Scientist: The target is a HEPN domain-containing protein from Bacillota.

Target sequence: MNYWLDMGEYDLNTAKAMLDTKRYLYVGFMCHQVIEKMLKGSYVSQKEEVPPYTHNLAYLAELTGLTEEFTEDQRAFIRELRPLNIETRYPENKERIMQALDNEKCLEIYSKTKELSEWIQKRLRS

Starting nanobody, numbered sequentially along its chain: EVQLVESGGGTVQPGGSLRLSCEVSGTFINIVLLGWDRQAPGKQRELVATILINGITLYADSVKGRFAISRDKDKNTVYLEMNNLKPEDTAVYYCDVIYYNLIRREAEVSWGQGTQVTVSS

A model of the two together, with the target as the first chain:
């Protein structure tokens, strides 16, 4: 559990550096990775099993029971993060994401990622 | 401390090719992203190409299809193959790295001193 949360914090730090250097495509990608790792950390904390190999945030949220505890804004943010996982092989996805992401949008995404990450971690300690 | 050593710049005619190299060294770091920026006189620094440690690449529209970024995992070296060079490509090219500092436990950015590329007719 600690290593998933540690890796998520590592990715959050990386997202900030990418934002500060205007690497907006990578800000979106890293923010997706932060939440994925926080959800996998929650899975390990609850089930004491290796989390499934998946990048599907909504699925991980369902498996951890967090979907029912999320506000509608949090669920909407999970949906917003889904297309930002640029590990897809199709280059046109990257170009569309690049056109949608500017400094203001990336700052918003980073802030929401940080808030959701902290929310998830707090619930693990309660 | 992280150090970046660029090489491979020079002067070439339009249509020519150059290969830039940048060797990154440092202790207690995890490299996350390597890249190249450029700055022409009187212009803002602009992104040219980046490569994430997992292999995902990004190119500026102005260089797509002409430039290729790659890295050597064994030597922490990033390369920029520049083909079909144009006068508009004339600039100082800076290697850059985003890395996680294991001691400070923070992501940090460093740039090289730059290498001049001149495309003259």

All structures and binding outcomes here are computed, and none has been measured.

Does N30W, in the binder's CDR1, make the association with the target less stable?

Colleague: No, predicted stability is about the same. Asn30 only grazes the target's Tyr10, while tryptophan rests against both Tyr10 and Met7. That extra contact brings no clear benefit, so the starting sequence remains the working design.

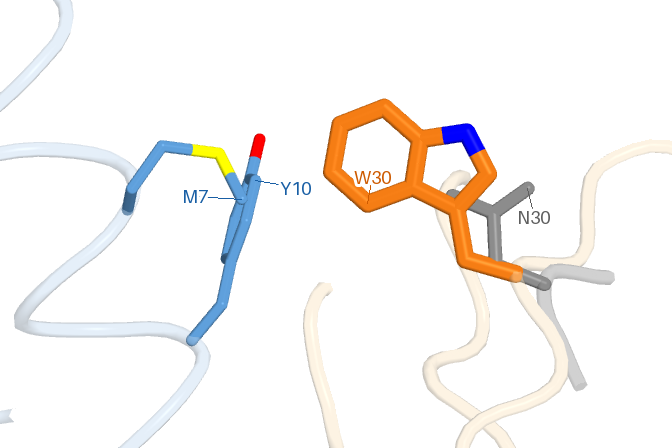
N30W beside target Met7 and Tyr10, with the old side chain gray, the new one orange and target residues blue. Each close-up shows one of several predicted models, with close polar atoms joined by dashes; the description keeps to bonds found in a majority of the models.

Scientist: True or false: with T50M in CDR2, the binder no longer binds as well as the working design.

Colleague: True, it is predicted to bind far less well. Thr50 lies against the target's Tyr26 and hydrogen bonds to it, whereas the methionine design has no reliable placement on the target. Methionine is longer and has no hydroxyl, so crowding, the missing bond or both may be responsible.

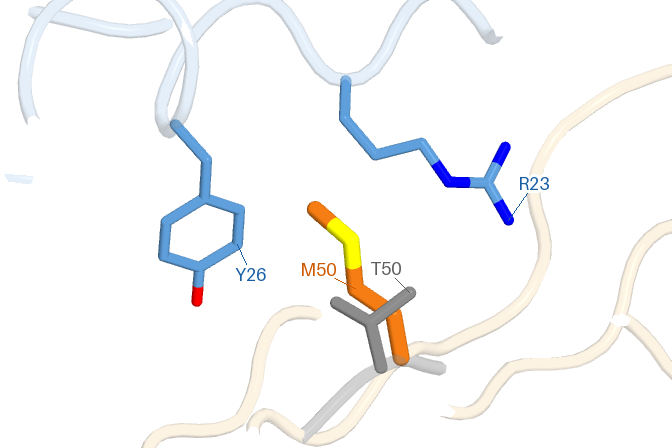
T50M with target Arg23 and Tyr26.

Scientist: Suppose someone swaps in L52I, also in CDR2. Is that an upgrade for binding?

Colleague: No, the prediction is more of a wash. Leucine and isoleucine both nestle against the target's Tyr26 and Phe29, and the binder's Ile56 now reaches Tyr26 too. This aromatic patch seems to accept either shape of medium-sized hydrophobic side chain. Leu52 stays.

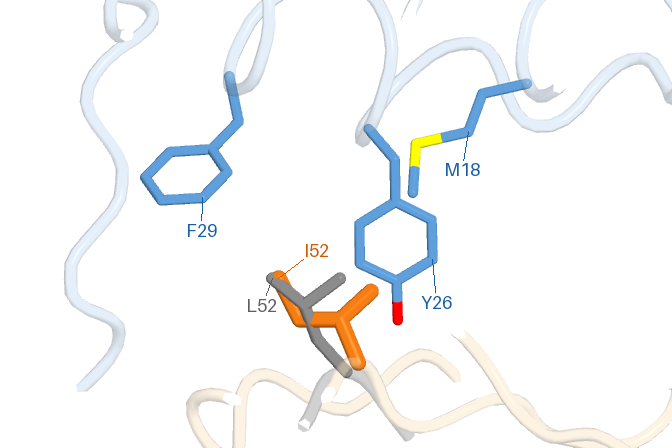
L52I with target Met18, Tyr26 and Phe29.

Scientist: Does I98N, in CDR3, make the complex less stable?

Colleague: Yes, much less stable in the prediction. Ile98 covers Ala17 and Met18 on a target helix, and with asparagine no dependable arrangement of the complex emerges. Those nonpolar side chains offer an amide no hydrogen-bonding partner, which probably makes it a poor substitute.

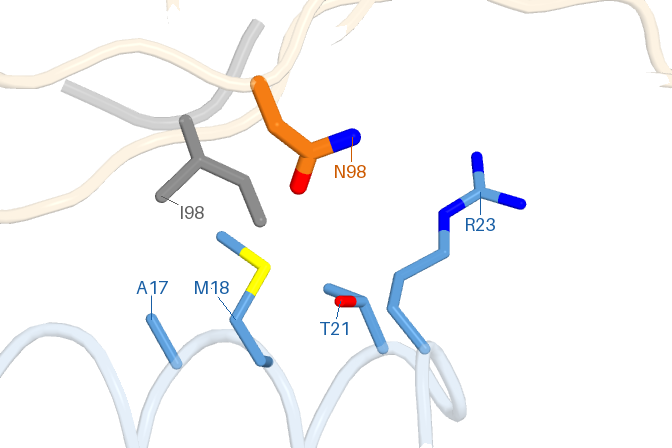
I98N with target Ala17, Met18, Thr21 and Arg23.

Scientist: True or false: Y100R, in CDR3, leaves the binder holding the target less well.

Colleague: False, it is predicted to bind better. Tyr100 sits against the target's Tyr10 and Asn13. Arginine keeps the Tyr10 contact and adds a salt bridge to Asp11 and a hydrogen bond to Thr14. Its long stem and charged tip plausibly suit this mix of aromatic and polar surface.

Elsewhere, binder Arg105 forms a salt bridge with target Asp6, binder Asn54 hydrogen bonds to target Glu87, and framework Leu47 meets target Arg23, so the gain may be spread out. This becomes the working design.

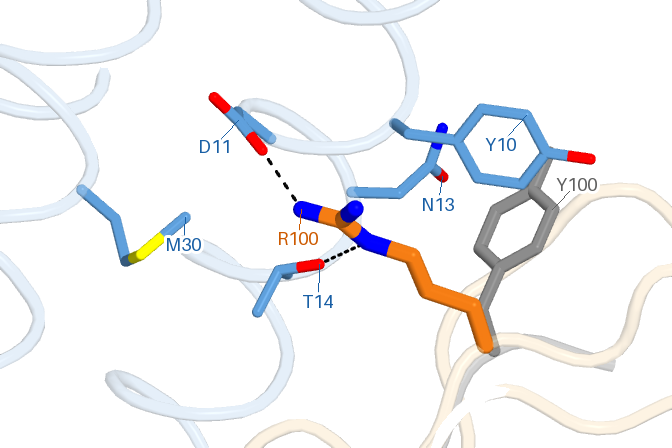
Y100R with target Tyr10, Asp11, Asn13, Thr14 and Met30.

Scientist: Suppose I56L in CDR2 goes in together with D96N and A107I in CDR3. Would that be an upgrade?

Colleague: Yes, a predicted upgrade. Ile56 touches the target's Ile86 and Glu87. Leucine keeps Ile86 and trades Glu87 for Tyr26, where it also makes a backbone hydrogen bond. Asn96 has a hydrogen bond to target Arg23 in place of Asp96's salt bridge. Ile107 extends alanine's contacts with target Asn13 and Thr14 to include Tyr10.

Meanwhile, binder Arg100 picks up target Met7 but gives up its bonds to Asp11 and Thr14, and binder Arg105 leaves Tyr10. Added nonpolar contact may outweigh the lost charge pairs, though no single replacement can take the credit. All three enter the working design.

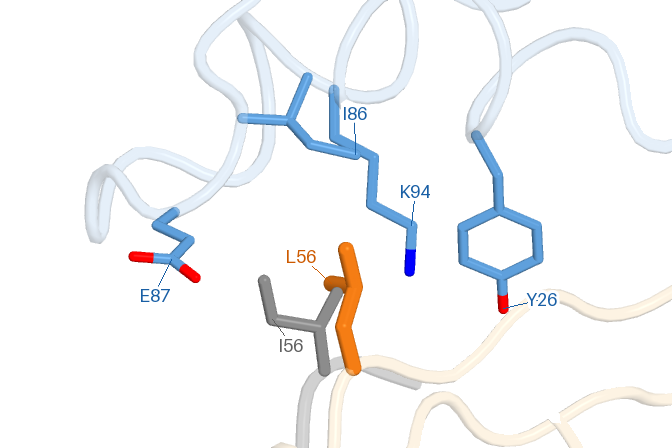
I56L with target Tyr26, Ile86, Glu87 and Lys94.

Scientist: Does V32F, in CDR1, destabilize the association?

Colleague: Yes, the modelled association is less stable. Val32 just brushes the target's Thr14 and Met18, while phenylalanine presses against both and reaches Met30. However, binder Leu58 loses a backbone hydrogen bond to target Tyr26, and binder Arg100 loses Met7. The ring may fit only by disturbing contacts elsewhere, so Val32 stays.

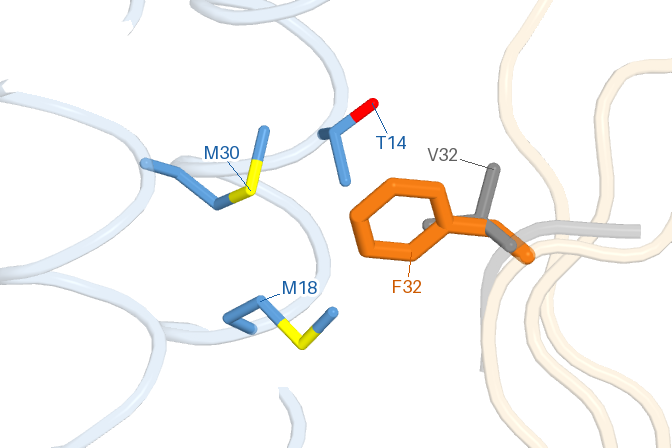
V32F with target Thr14, Met18 and Met30.

Scientist: True or false: with L52F and L58P in CDR2, plus N96W in CDR3, the binder no longer matches the working design.

Colleague: True, predicted binding is far worse, and the binder's position becomes uncertain. In the working design, Leu52 contacts target Tyr26 and Phe29, and Asn96 hydrogen bonds to Arg23. Leu58 lies across target Leu25, Tyr26 and Met98, with a backbone hydrogen bond to Tyr26. The two new aromatic side chains could crowd their sites, while proline restricts the backbone and lacks an amide hydrogen. Any of these could be to blame.

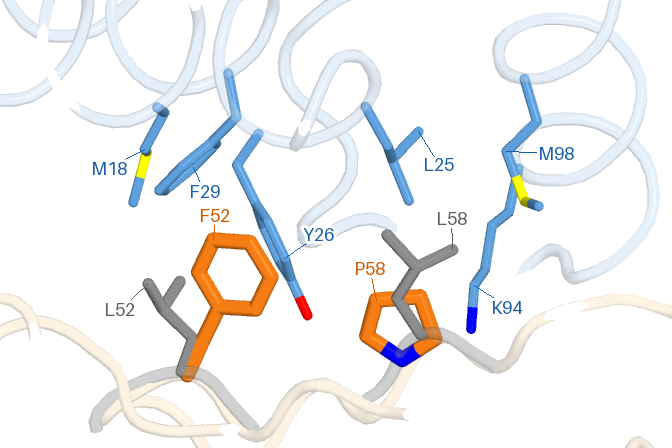
L52F and L58P laid onto the earlier design's pose, with target Met18, Leu25, Tyr26, Phe29, Lys94 and Met98.

Scientist: What about R105V, in CDR3? Would that be an upgrade for binding?

Colleague: No, it is a large predicted downgrade. Arg105 forms a salt bridge with the target's Asp6, whereas the short, neutral valine makes no lasting contact. Binder Leu33 also loses target Arg23, and binder Arg100 loses Met7. I infer that the charge pair helps anchor CDR3 and keep the rest of the binder seated.

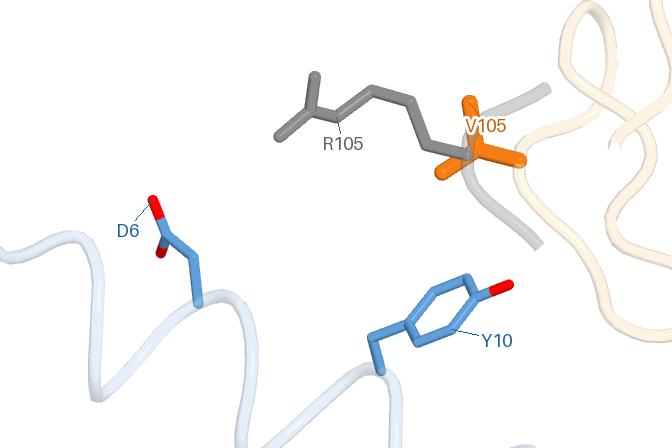
R105V with target Asp6 and Tyr10.

Scientist: Does combining V32Y in CDR1 with I98W and R105I in CDR3 make the complex less stable?

Colleague: Yes, the computed complex is far less stable, and the binder shifts on the target. Tyr32 skims target Glu87, where valine skimmed Thr14 and Met18. Trp98 retains isoleucine's contacts with target Ala17 and Met18 and adds Arg23. Ile105 touches target Met7 but cannot replace the Asp6 salt bridge.

Binder Glu106 gains contact with target Tyr10, but binder Leu33 loses Arg23, and the hydrogen bonds from binder Asn54 to Glu87 and Leu56 to Tyr26 disappear. The result fits the earlier costs of an aromatic at 32 and of removing Arg105, so Trp98 cannot be judged on its own.

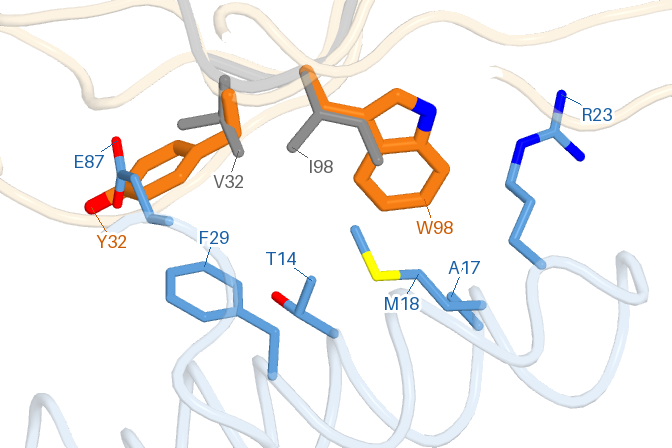
I98W and V32Y, with the old binder laid onto the new pose, beside target Thr14, Ala17, Met18, Arg23, Phe29 and Glu87.

Scientist: True or false: L58W, in CDR2, makes the binder bind less well than the working design.

Colleague: False, predicted binding improves. Tryptophan keeps leucine's contacts with target Leu25, Tyr26 and Met98, along with the backbone hydrogen bond to Tyr26. Framework Leu47 gains target Lys22, while binder Asn54 loses its hydrogen bond to Glu87. The broad ring may cover this hydrophobic patch more fully, although its unchanged partners don't establish that. Trp58 joins the working design.

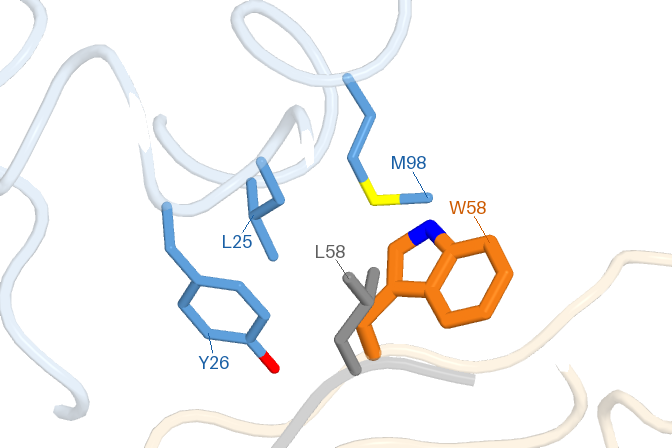
L58W with target Leu25, Tyr26 and Met98.

Scientist: Suppose I107A restores the original alanine in CDR3. Is that an upgrade?

Colleague: No, it is expected to be roughly a wash. Alanine still touches target Asn13 and Thr14 but lacks isoleucine's reach to Tyr10. In exchange, binder Arg105 returns to Tyr10 and binder Arg100 regains its salt bridge with Asp11. The loop seems to have two comparable ways of engaging this helix. The working design keeps Ile107.

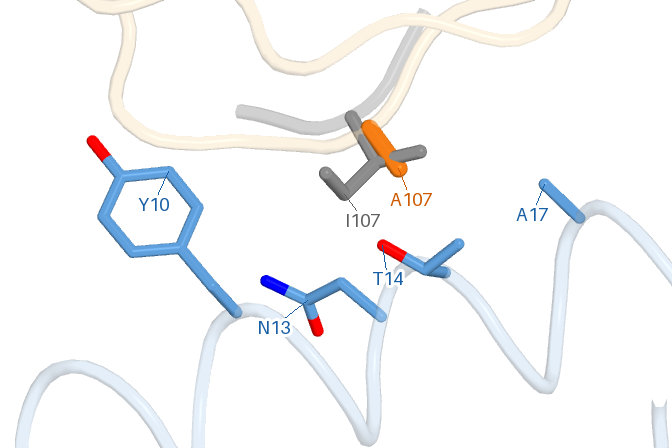
I107A with target Tyr10, Asn13, Thr14 and Ala17.

Scientist: Do L33Q, T50D and N96K, one in each CDR, make the association less stable?

Colleague: Yes, it is predicted to be much less stable, with no trustworthy binding arrangement. All three original residues meet the target's Arg23. Leu33 also touches Met18 and Tyr26, and Thr50 holds Tyr26 through side-chain and backbone hydrogen bonds. Glutamine makes a hydrophobic contact polar, aspartate may bury a charge, and lysine puts a positive charge near Arg23. Each could hurt, but their effects can't be separated here.

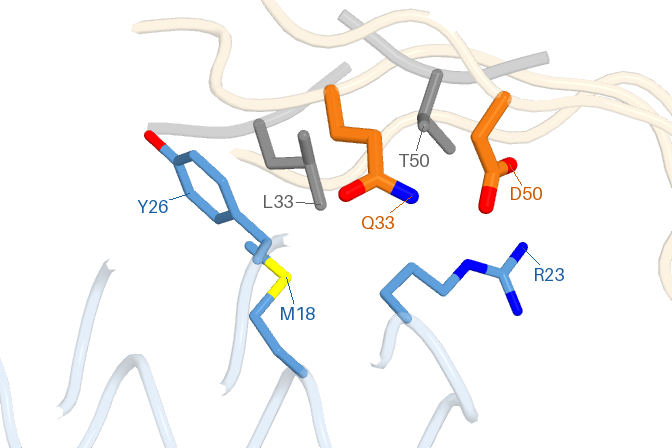
L33Q and T50D with target Met18, Arg23 and Tyr26.

Scientist: True or false: with only L33W, in CDR1, the binder no longer binds as well as the working design.

Colleague: True, it fares far worse in the prediction. Leu33 fits among target Met18, Arg23 and Tyr26, while the tryptophan design cannot be placed with any certainty. Both residues are hydrophobic, so the likely problem is too much bulk for that space.

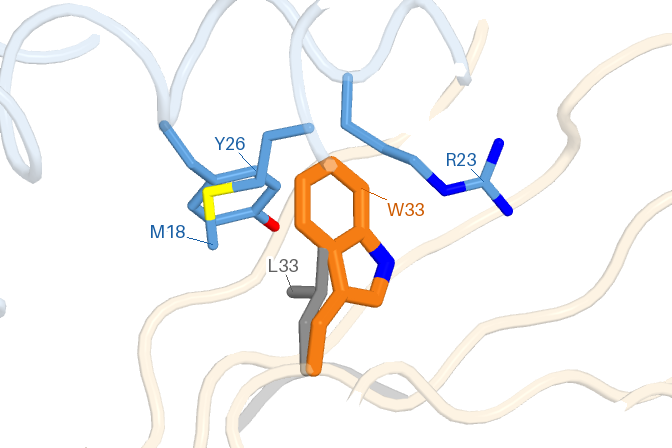
L33W laid onto the earlier design's pose, with target Met18, Arg23 and Tyr26.

Scientist: Suppose someone makes L56I and W58D in CDR2, along with I107A in CDR3. Would binding get an upgrade?

Colleague: No, predicted binding is about level. Ile56 keeps target Ile86 and touches Glu87, giving up leucine's contacts with Tyr26 and Lys94. Asp58 still meets target Leu25, Tyr26 and Met98, and Ala107 again loses Tyr10. The backbone hydrogen bonds to Tyr26 from binder positions 50, 56 and 58 all go, as does binder Leu47's contact with Lys22.

The contacts don't explain why these losses cost so little. Evidently position 58 need not be hydrophobic, at least in this combination. The working design is unchanged.

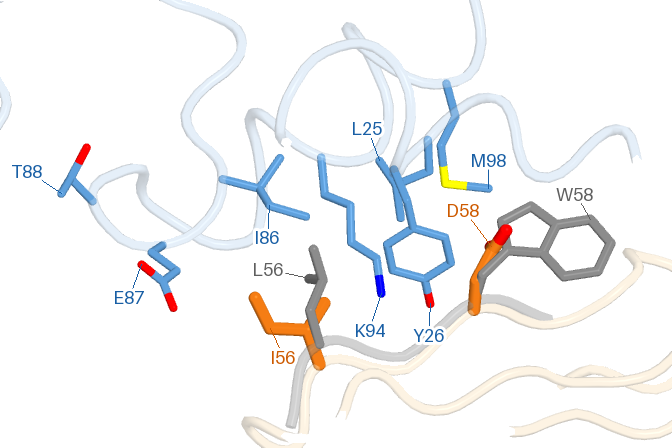
L56I and W58D with target Leu25, Tyr26, Ile86, Glu87, Thr88, Lys94 and Met98.

Scientist: Which design is best overall?

Colleague: The one carrying I56L, L58W, D96N, Y100R and A107I. It is predicted to bind far better than the start, with a confidently modelled interface.

Its sequence is: EVQLVESGGGTVQPGGSLRLSCEVSGTFINIVLLGWDRQAPGKQRELVATILINGLTWYADSVKGRFAISRDKDKNTVYLEMNNLKPEDTAVYYCNVIYRNLIRREIEVSWGQGTQVTVSS

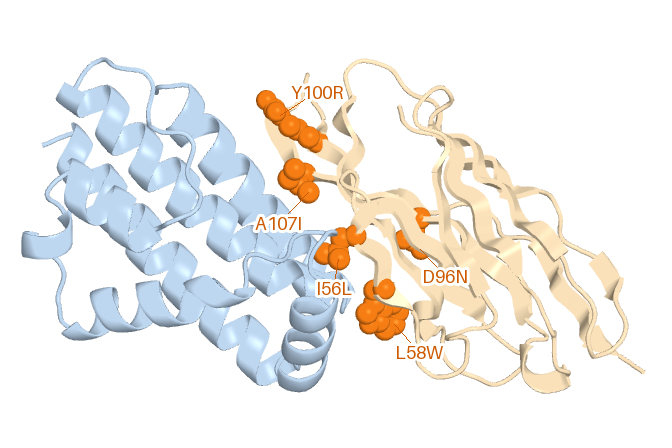
The whole final complex, with the target pale blue, the binder pale orange and side chains that differ from the start shown as orange spheres.

Scientist: So what does this target want from a binder?

Colleague: The predictions favor a close fit around the target's Met18, Arg23 and Tyr26. On the binder, that means medium-sized hydrophobic side chains at 33, 52 and 98, a small polar threonine at 50, and a partner for Arg23 such as asparagine or aspartate at 96. Framework Asp37 and Lys64 add salt bridges to target Arg23 and Glu95, though neither is varied here.

Along the target helix bearing Asp6 and Tyr10, the predictions favor arginines at binder positions 100 and 105, with the latter pairing with Asp6. Positions 30, 56, 58 and 107 appear more forgiving, although tryptophan beats leucine at 58.

They argue against aromatic bulk at 32 or 33, methionine at 50, asparagine at 98, and trading Arg105 for a hydrophobic residue. Extra contact appears to help only when the rest of the binder stays well seated.